The target was an SMI1/KNR4 family protein from Enterobacter.

Target sequence: MKYFLPILHTKRSGILTIDDYYKDLVVNKKILAENFIPFAIDGGGFPYCVGINDGAVCFCDLENQEEIYLEPNFEIFIGKIIPQDKAW

Starting nanobody, numbered sequentially along its chain: DVQLVESGGGLVQAGGSLGLSCAASGTSRGFLKVGWYRQAPGKQREMVATSTRTGMTKYADSAKGRFTISRDNAKNTVYLQMNSLKPEDTAVYYCNYVQYVSSNYEEDYWGQGTQVTVSS

Folding the sequences together gives this model.
């Protein structure tokens, strides 16, 4: 996973947002079904998504059209990607 | 227990169209992926079309432009619309449903198959 998508643009950022990816993948290209929210991408620009209806987190391989199930909900997913031994 | 009911097979003339359906029952859990596979006599079973839970579709090269997979999540039903049918499309068609059981384990379910015969 390369980075989380921001919610808002700034005038000068150029960084694509959650809404930009949703409009592109769900609304315009119809590659992904409604009610799936891309919230992060990998190094190839492929999205990590959460389903609004089921809460499950997946990775979408847009090159091979495969969905990889990751975690049953976002809280568990986040808990696995934040190292527990990084105390501050 | 998960049960799959396939329908829509039969005999059709070349150039014709046929719609297949496969309804899943016996579970309240959603499916990660659904799809259609086929097996002709003397050949290995091959993927025809798949659709992920997120709506991504994949087609075999032989099906592109002629076949369309769709799904109705409310009815747990997957469809295959087959147009411009050719004799080489003759096969037993199987629906396949993939369901996650836990974060590390998936189960898949297969229908008993429905015969599609395309005459010249």
């Amino acid at each position: 996973m390369k980075y989380f998508l921001p919610i808002l643009h700034t005038k000068r950022s150029g960084i694509l947002t959650i809404d930009d990816y949703y409009k592109d993948l769900v609304v315009n290209k119809k590659i992904l079904a409604e009610n799936f929210i891309p919230f992060a991408i990998d190094g190839g620009g492929f999205p990590y998504c959460v389903g609004i209806n089921d809460g499950a987190v997946c990775f979408c391989d847009l090159e091979n059209q495969e969905e990889i199930y990751l975690e049953p909900n976002f809280e568990i997913f986040i808990g696995k990607i934040i190292p527990q031994d990084k105390a501050w | 227990d998960v049960q799959l009911v396939e329908s829509g097979g039969g005999l059709v003339q070349a150039g014709g169209s046929l719609g297949l359906s496969c309804a899943a029952s016996g579970t309240s859990r959603g499916f990660l992926k659904v799809g259609w596979y086929r097996q002709a006599p003397g050949k290995q079973r091959e993927m025809v079309a798949t659709s992920t839970r997120t709506g991504m579709t994949k087609y075999a090269d032989s099906a592109k432009g002629r076949f369309t997979i769709s799904r109705d999540n409310a009815k747990n039903t997957v469809y295959l619309q087959m147009n411009s049918l050719k004799p080489e499309d003759t096969a037993v068609y199987y629906c396949n449903y993939v369901q996650y059981v836990s974060s590390n384990y998936e189960e898949d379910y297969w229908g008993q198959g429905t015969q599609v015969t395309v005459s010249s």

Nothing was measured in the laboratory; every structure and every effect on binding was a computed prediction.

## Variant 1

Carrying asparagine in place of Arg53, proline in place of Thr54 and histidine in place of Ser103, the binder was predicted to bind far worse than the starting design. That design remained the template, the best so far and the basis for the next edits.

In the binder's CDR2 loop, Arg53 had formed salt bridges with target Asp54 and Glu67, while Thr54 had hydrogen-bonded to target Ala33 and Glu67. Binder Ser103 had no steady partner. The variant could not be placed reliably on the target, perhaps because asparagine lacks the charge and proline lacks both a hydroxyl and a backbone NH.

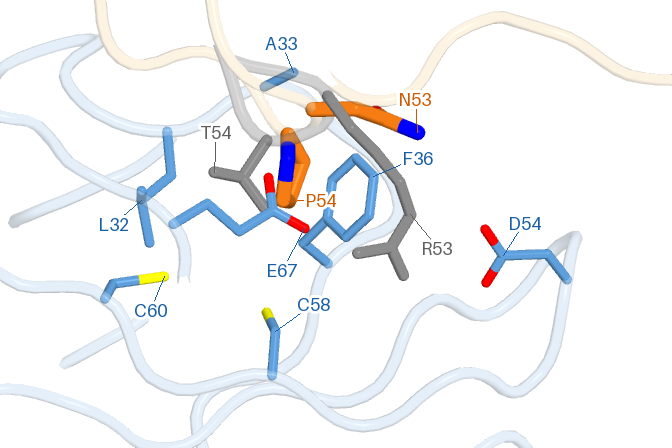
Proline in place of Thr54 and asparagine in place of Arg53, overlaid on the template's pose, with old side chains gray, new ones orange and target residues, including Ala33, Asp54 and Glu67, blue. In every panel, a dashed line is a polar contact in that particular model; the text follows the consensus of the predictions, so the two can differ.

## Variant 2

Asparagine in place of Thr52, arginine in place of Tyr100 and aspartate in place of Ser103 made for a far looser predicted binder than the template. Binder Thr52 had rested against target Glu66 and Glu67, and Tyr100 against target Tyr69. Losing that aromatic pairing may have hurt, but the new complex was too uncertain to interpret.

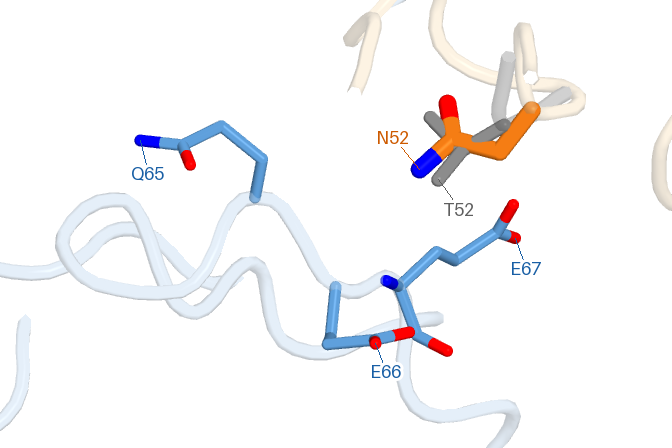
Asparagine in place of Thr52, beside target Gln65, Glu66 and Glu67.

## Variant 3

Computed against the template, isoleucine in place of Thr54 was negative for binding. The threonine had nestled against target Phe36 and Cys60 while hydrogen-bonding to Glu67. Isoleucine keeps the branched shape but trades the hydroxyl for a larger hydrocarbon group. No dependable pose emerged, so a need for that hydroxyl, or for small size, was only an inference.

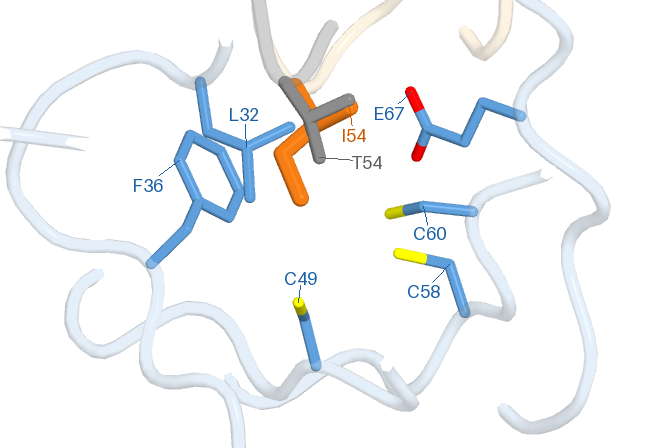
Isoleucine in place of Thr54, among target Phe36, Cys58, Cys60 and Glu67.

## Variant 4

For proline in place of Lys33, valine in place of Arg53 and proline in place of Ser103, the predicted verdict was a severely impaired binder. The edits removed the salt bridges from binder Lys33 to target Glu66 and from binder Arg53 to target Asp54 and Glu67. The prolines also restricted the backbone. With the binding mode unresolved, these effects could not be separated.

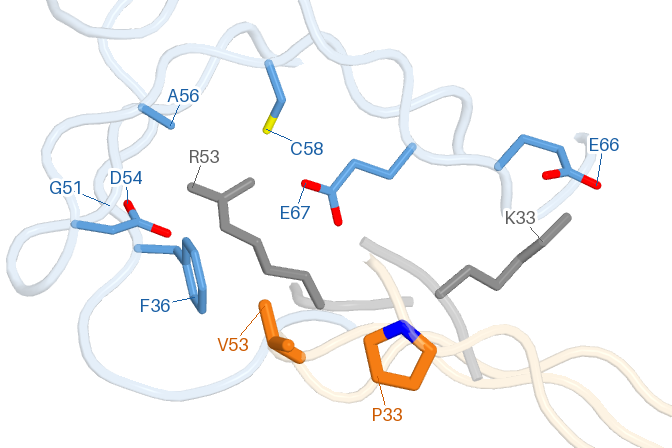
Valine in place of Arg53 and proline in place of Lys33, overlaid on the template's pose near target Asp54, Glu66 and Glu67.

## Variant 5

Putting leucine in place of Thr54, arginine in place of Lys58 and asparagine in place of Tyr100 was expected to leave a much weaker binder, and gave no trustworthy complex. Arginine could in principle have kept the lysine's salt bridge to target Glu66. Likelier costs were the hydroxyl lost beside target Glu67 and the ring lost beside target Tyr69.

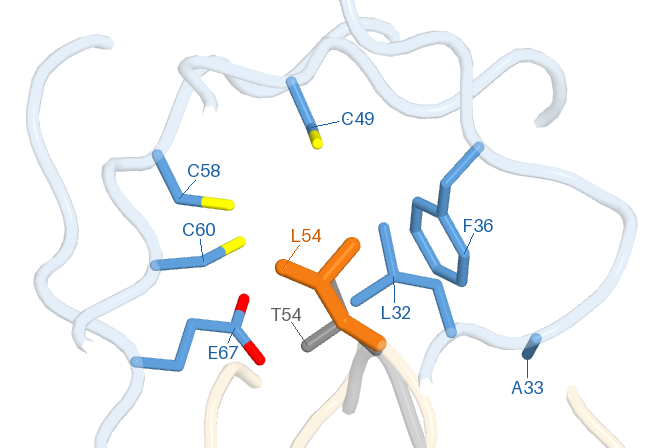
Leucine in place of Thr54, near target Ala33, Phe36 and Glu67.

## Variant 6

With phenylalanine in place of Thr54, modelled engagement of the target waned sharply. The threonine had sat among target Ala33, Phe36, Cys60 and Glu67, a setting both polar and hydrophobic. A phenyl ring probably brought too much bulk while offering the glutamate no hydrogen bond, although its own contacts could not be established.

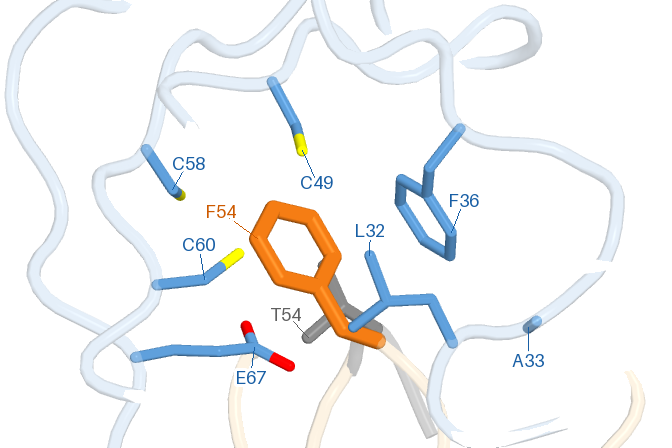
Phenylalanine in place of Thr54, with target Phe36, Cys49, Cys60 and Glu67.

## Variant 7

Carrying lysine in place of Thr52, the binder was predicted to bind far worse than the template. The threonine had lain against target Glu66 and Glu67, so a positive charge might have seemed a natural fit. Yet the variant found no convincing pose. Room at this position may have mattered more than complementary charge.

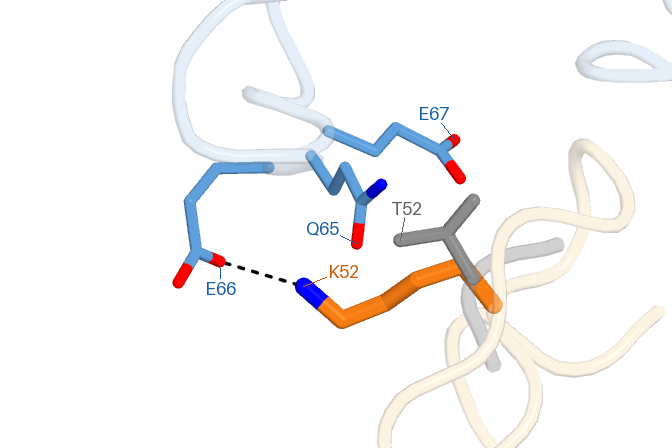
Lysine in place of Thr52, next to target Gln65, Glu66 and Glu67.

## Variant 8

Tyrosine in place of both Arg53 and Met56, with tryptophan in place of Tyr100, made the modelled binding far looser. Binder Met56 had fitted against target Leu32, Cys60 and the stretch from Gln65 to Glu67. Three bulky rings may have been hard to accommodate, and the arginine's salt bridges were forfeited too. No replacement contacts could be assigned with confidence.

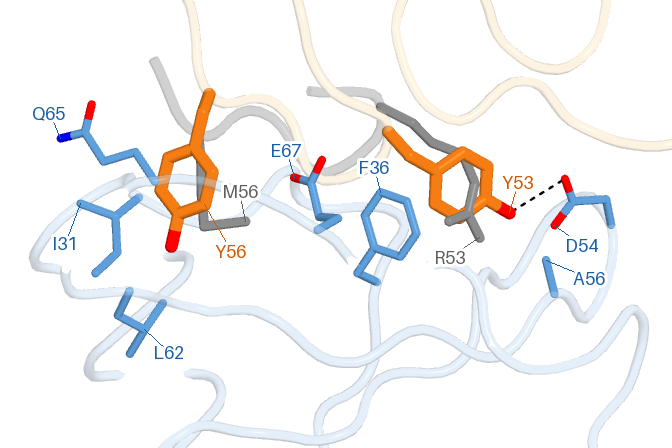
Tyrosine in place of Arg53 and of Met56, near target Phe36, Asp54, Gln65 and Glu67.

## Variant 9

Computed against the template, arginine in place of Phe31 and leucine in place of both Arg53 and Met56 were positive for binding. This variant became the template.

In CDR1, Phe31 had made no lasting contact, whereas Arg31 formed a salt bridge with target Asp54 and hydrogen bonds to the backbones of target Asp54 and Pro72. Binder Leu53 gave up the old salt bridges and lay against target Phe36, Cys58 and Tyr69, keeping its backbone hydrogen bond to Glu67. Binder Leu56 met target Leu32, Cys60, Leu62 and Gln65. Elsewhere, Thr52 gained a hydrogen bond to target Glu67, and Lys33 lost its bridge to target Glu66.

The pairing with target Asp54 had thus moved to another loop, leaving a hydrophobic side chain on a hydrophobic patch. That plausibly explained the gain, but the credit belonged to the edits as a set.

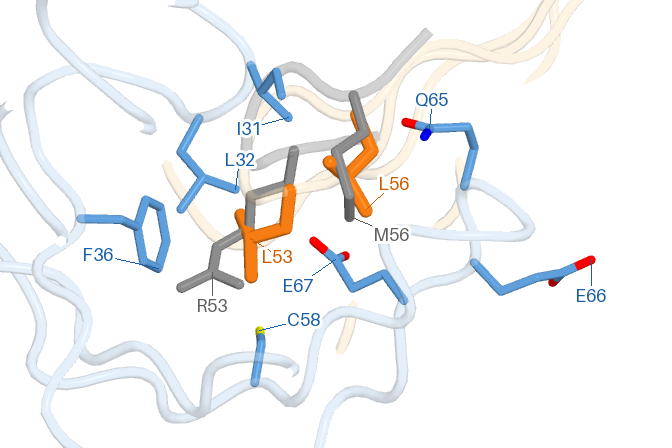
Leucine in place of Met56 and of Arg53, with target Leu32, Phe36, Cys58 and Gln65.

## Variant 10

For isoleucine in place of Thr57, the predicted verdict was a roughly equivalent binder, and the template stood. Both side chains only grazed target Gln65, so there was probably little to gain or lose. A hydrogen bond appeared between binder Ser103 and target Lys80 without evident benefit.

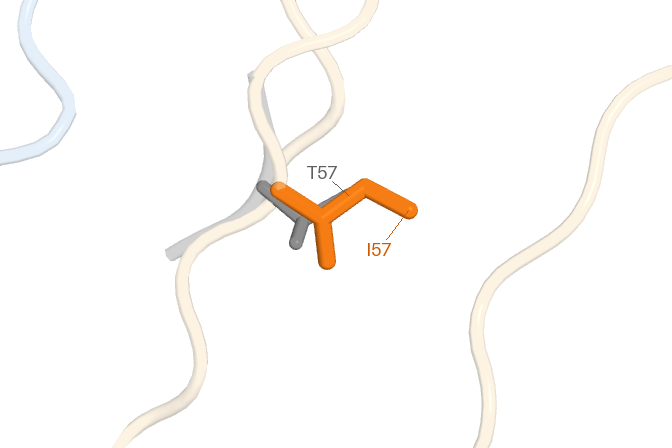
Isoleucine in place of Thr57, with no target residue near enough to draw.

## Variant 11

Putting tyrosine in place of Arg31, serine in place of Thr52 and methionine in place of Leu56 was expected to leave a much weaker binder. Tyrosine could not reproduce the salt bridge to target Asp54, which binder position 53 no longer supplied either. That was a plausible cause, but the other edits also altered contacting residues, and the variant's placement was unreliable.

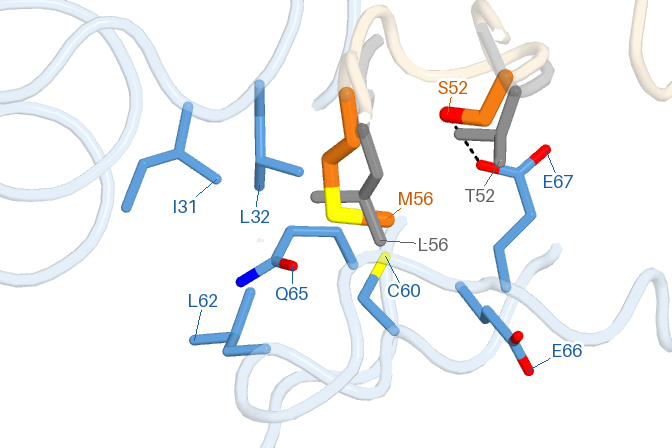
Methionine in place of Leu56 and serine in place of Thr52, near target Cys60, Gln65 and Glu67.

## Variant 12

With lysine in place of Arg31 and isoleucine in place of both Leu53 and Thr57, modelled engagement persisted about unchanged. The edits were not kept.

Binder Ile53 reproduced the leucine's contacts with target Phe36, Cys58, Glu67 and Tyr69. Lys31 still touched target Asp54, but without the arginine's salt bridge or hydrogen bonds. The contacts did not explain why that loss cost so little.

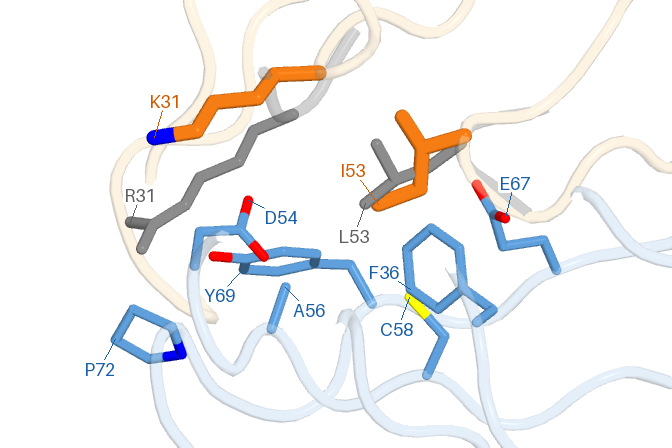
Isoleucine in place of Leu53 and lysine in place of Arg31, with target Phe36, Asp54, Tyr69 and Pro72.

## Variant 13

Carrying threonine in place of Gly55, glutamate in place of Lys58 and aspartate in place of Tyr100, the binder was predicted to bind far worse, with no clear pose. Binder Lys58 had paired with target Glu66, Tyr100 had leaned on target Tyr69, and Gly55 had brushed target Ile31 and Ala33. Two new carboxylates near this acidic stretch probably brought repulsion, though neither was tried alone.

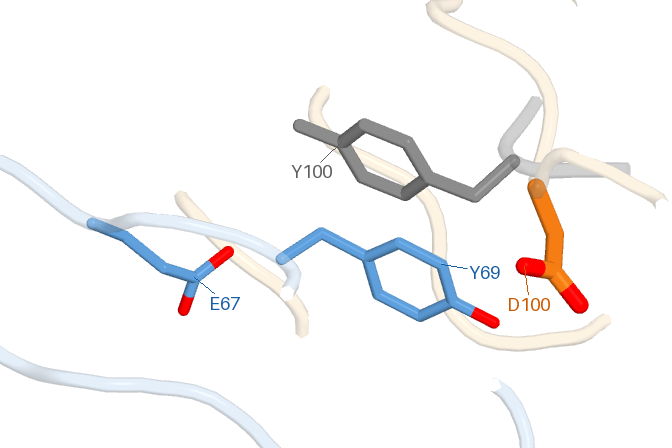
Aspartate in place of Tyr100, overlaid on the template's pose beside target Glu67 and Tyr69.

## Variant 14

Histidine in place of Thr52, aspartate in place of Leu53 and tyrosine in place of Gly55 made for a far looser predicted binder. The leucine had covered target Phe36, Cys58 and Tyr69, where burying a charge would be costly. The other edits added bulk at two small CDR2 positions. Either problem could have accounted for the ill-defined complex.

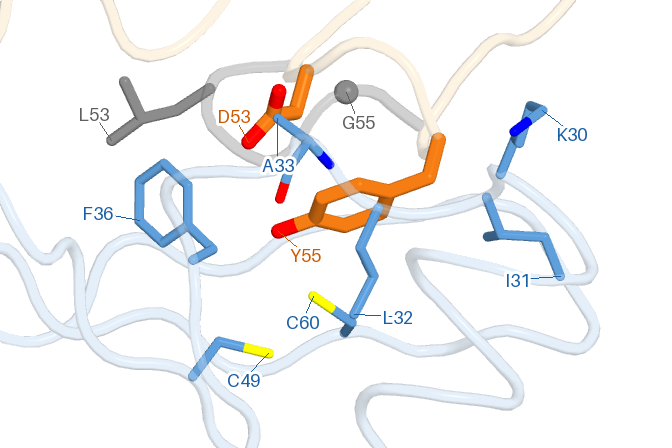
Aspartate in place of Leu53 and tyrosine in place of Gly55, overlaid on the template's pose near target Ile31, Ala33 and Phe36.

## Variant 15

Computed against the template, glycine in place of Thr52 was positive for binding, and the edit was carried forward.

The threonine had hydrogen-bonded to target Glu67, which glycine scarcely reached. Its neighbours gained, however: binder Leu53 now pressed against target Glu67, and Leu56 against target Glu66 and Glu67, while leaving target Leu32. Removing the side chain apparently let CDR2 settle more snugly on this strand, which seemed to be worth more than the hydrogen bond.

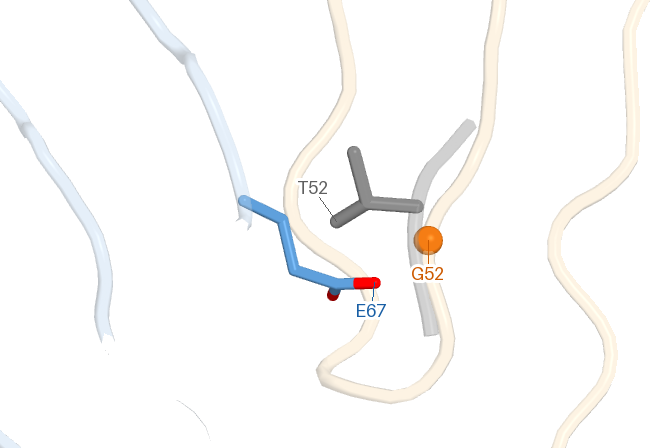
Glycine in place of Thr52, beside target Glu67.

## Variant 16

For tryptophan in place of Thr54, the predicted verdict was a greatly impaired binder. The threonine had been tucked against target Phe36, Cys58 and Cys60, with hydrogen bonds to Ala33 and Glu67. Like isoleucine and phenylalanine before it, tryptophan yielded no credible pose, again suggesting a confined site suited to a small hydroxyl-bearing residue.

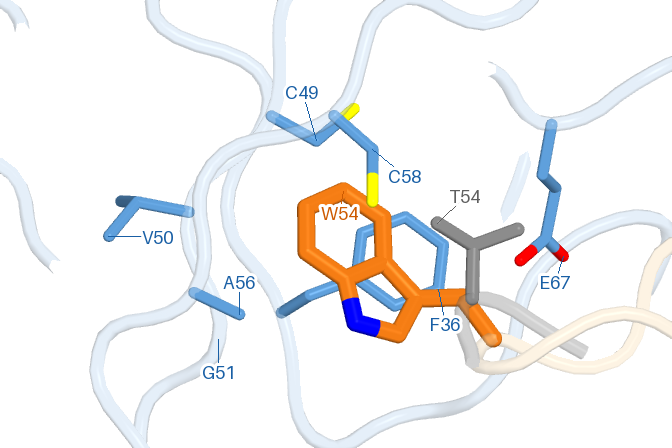
Tryptophan in place of Thr54, among target Phe36, Cys49, Cys58 and Glu67.

## Variant 17

Putting asparagine in place of Leu53, arginine in place of Thr54 and leucine in place of Ser102 was expected to leave a much weaker binder. Ser102 had only skimmed target Tyr69, whereas Leu53 and Thr54 had both covered target Phe36 and Cys58. An amide and a long charged side chain probably suited that patch poorly, though their positions remained uncertain.

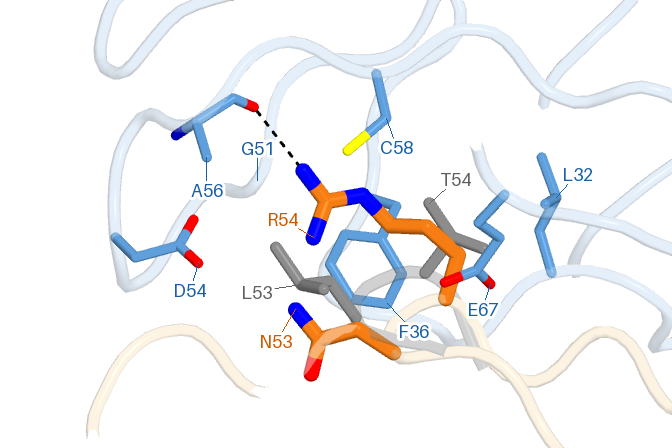
Arginine in place of Thr54 and asparagine in place of Leu53, near target Phe36, Cys58 and Glu67.

## Variant 18

With threonine in place of Leu56, modelled engagement fell steeply. The leucine had spanned target Cys60, Gln65, Glu66 and Glu67, of which threonine reached only Gln65. Binder Lys58 also lost its packing against that glutamine. The shorter, more polar side chain seemed unable to fill the space.

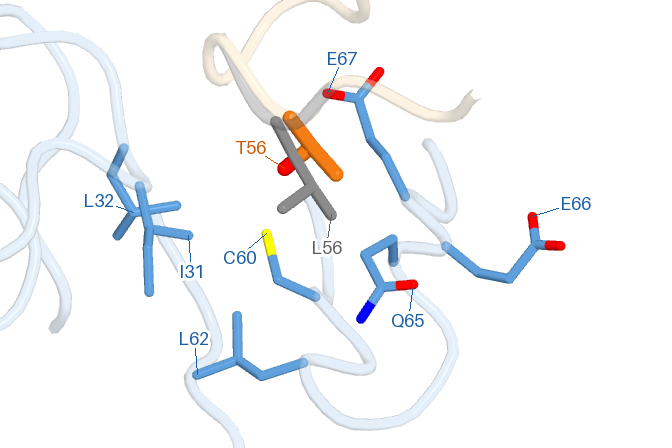
Threonine in place of Leu56, with target Cys60, Gln65, Glu66 and Glu67.

## Variant 19

Carrying isoleucine in place of both Leu32 and Leu53, and proline in place of Ser103, the binder was predicted to bind better than the template, and it took over that role.

In CDR3, Ser103 had hydrogen-bonded to target Glu71; the proline ring instead lay along target Tyr69, Leu70 and Glu71. Binder Ile53 stayed on target Phe36 and Cys58, and binder position 32 had no steady contact before or after. Arg31 gained a hydrogen bond to target Tyr69, Thr54 reached target Cys49, and Leu56 bonded backbone to backbone with target Ile31. Proline may have helped by packing and by stiffening the loop, but it had also appeared in the much poorer variant 4 and was never tried alone.

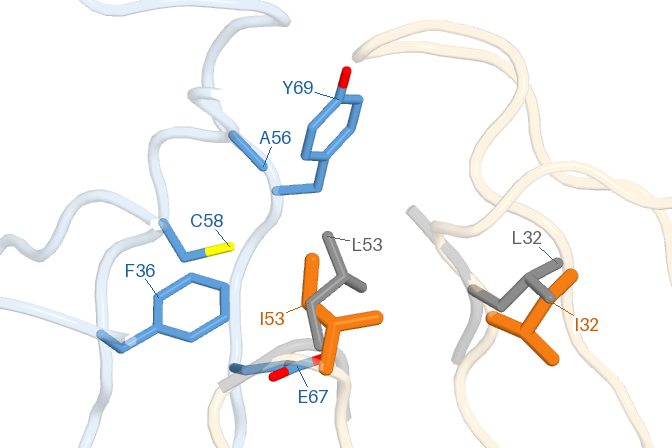
Isoleucine in place of Leu53 and of Leu32, near target Phe36, Cys58 and Tyr69.

## The resulting design

Variant 19 was the best overall, with a confidently modelled interface and far better predicted binding than the start. It carried arginine in place of Phe31, isoleucine in place of Leu32 and of Arg53, glycine in place of Thr52, leucine in place of Met56 and proline in place of Ser103.

Final sequence: DVQLVESGGGLVQAGGSLGLSCAASGTSRGRIKVGWYRQAPGKQREMVATSGITGLTKYADSAKGRFTISRDNAKNTVYLQMNSLKPEDTAVYYCNYVQYVSPNYEEDYWGQGTQVTVSS

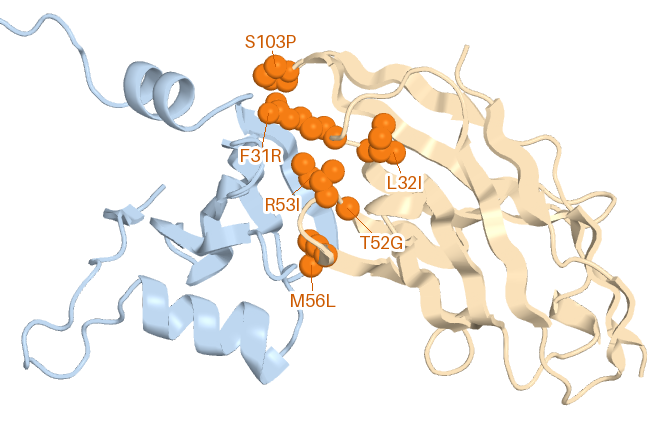
The final complex, with the target pale blue, the binder pale orange and the side chains that differ from the start as orange spheres.

The predictions favored a compact CDR2 seated on target Phe36, Cys58 and Cys60 and hydrogen-bonded to target Glu67. In the binder, that meant glycine at 52, leucine or isoleucine at 53, threonine at 54 and a hydrophobic side chain with leucine's reach at 56. Around this core, on evidence from combined edits only, they favored positive residues at 31 and 58 facing target Asp54 and Glu66, tyrosine at 100 against target Tyr69, and proline at 103 along the same strand.

They disfavored lysine at binder position 52, larger replacements for Thr54 and a short polar residue at 56. Less directly, they argued against acidic side chains at 53, 58 and 100, close to the target's own glutamates.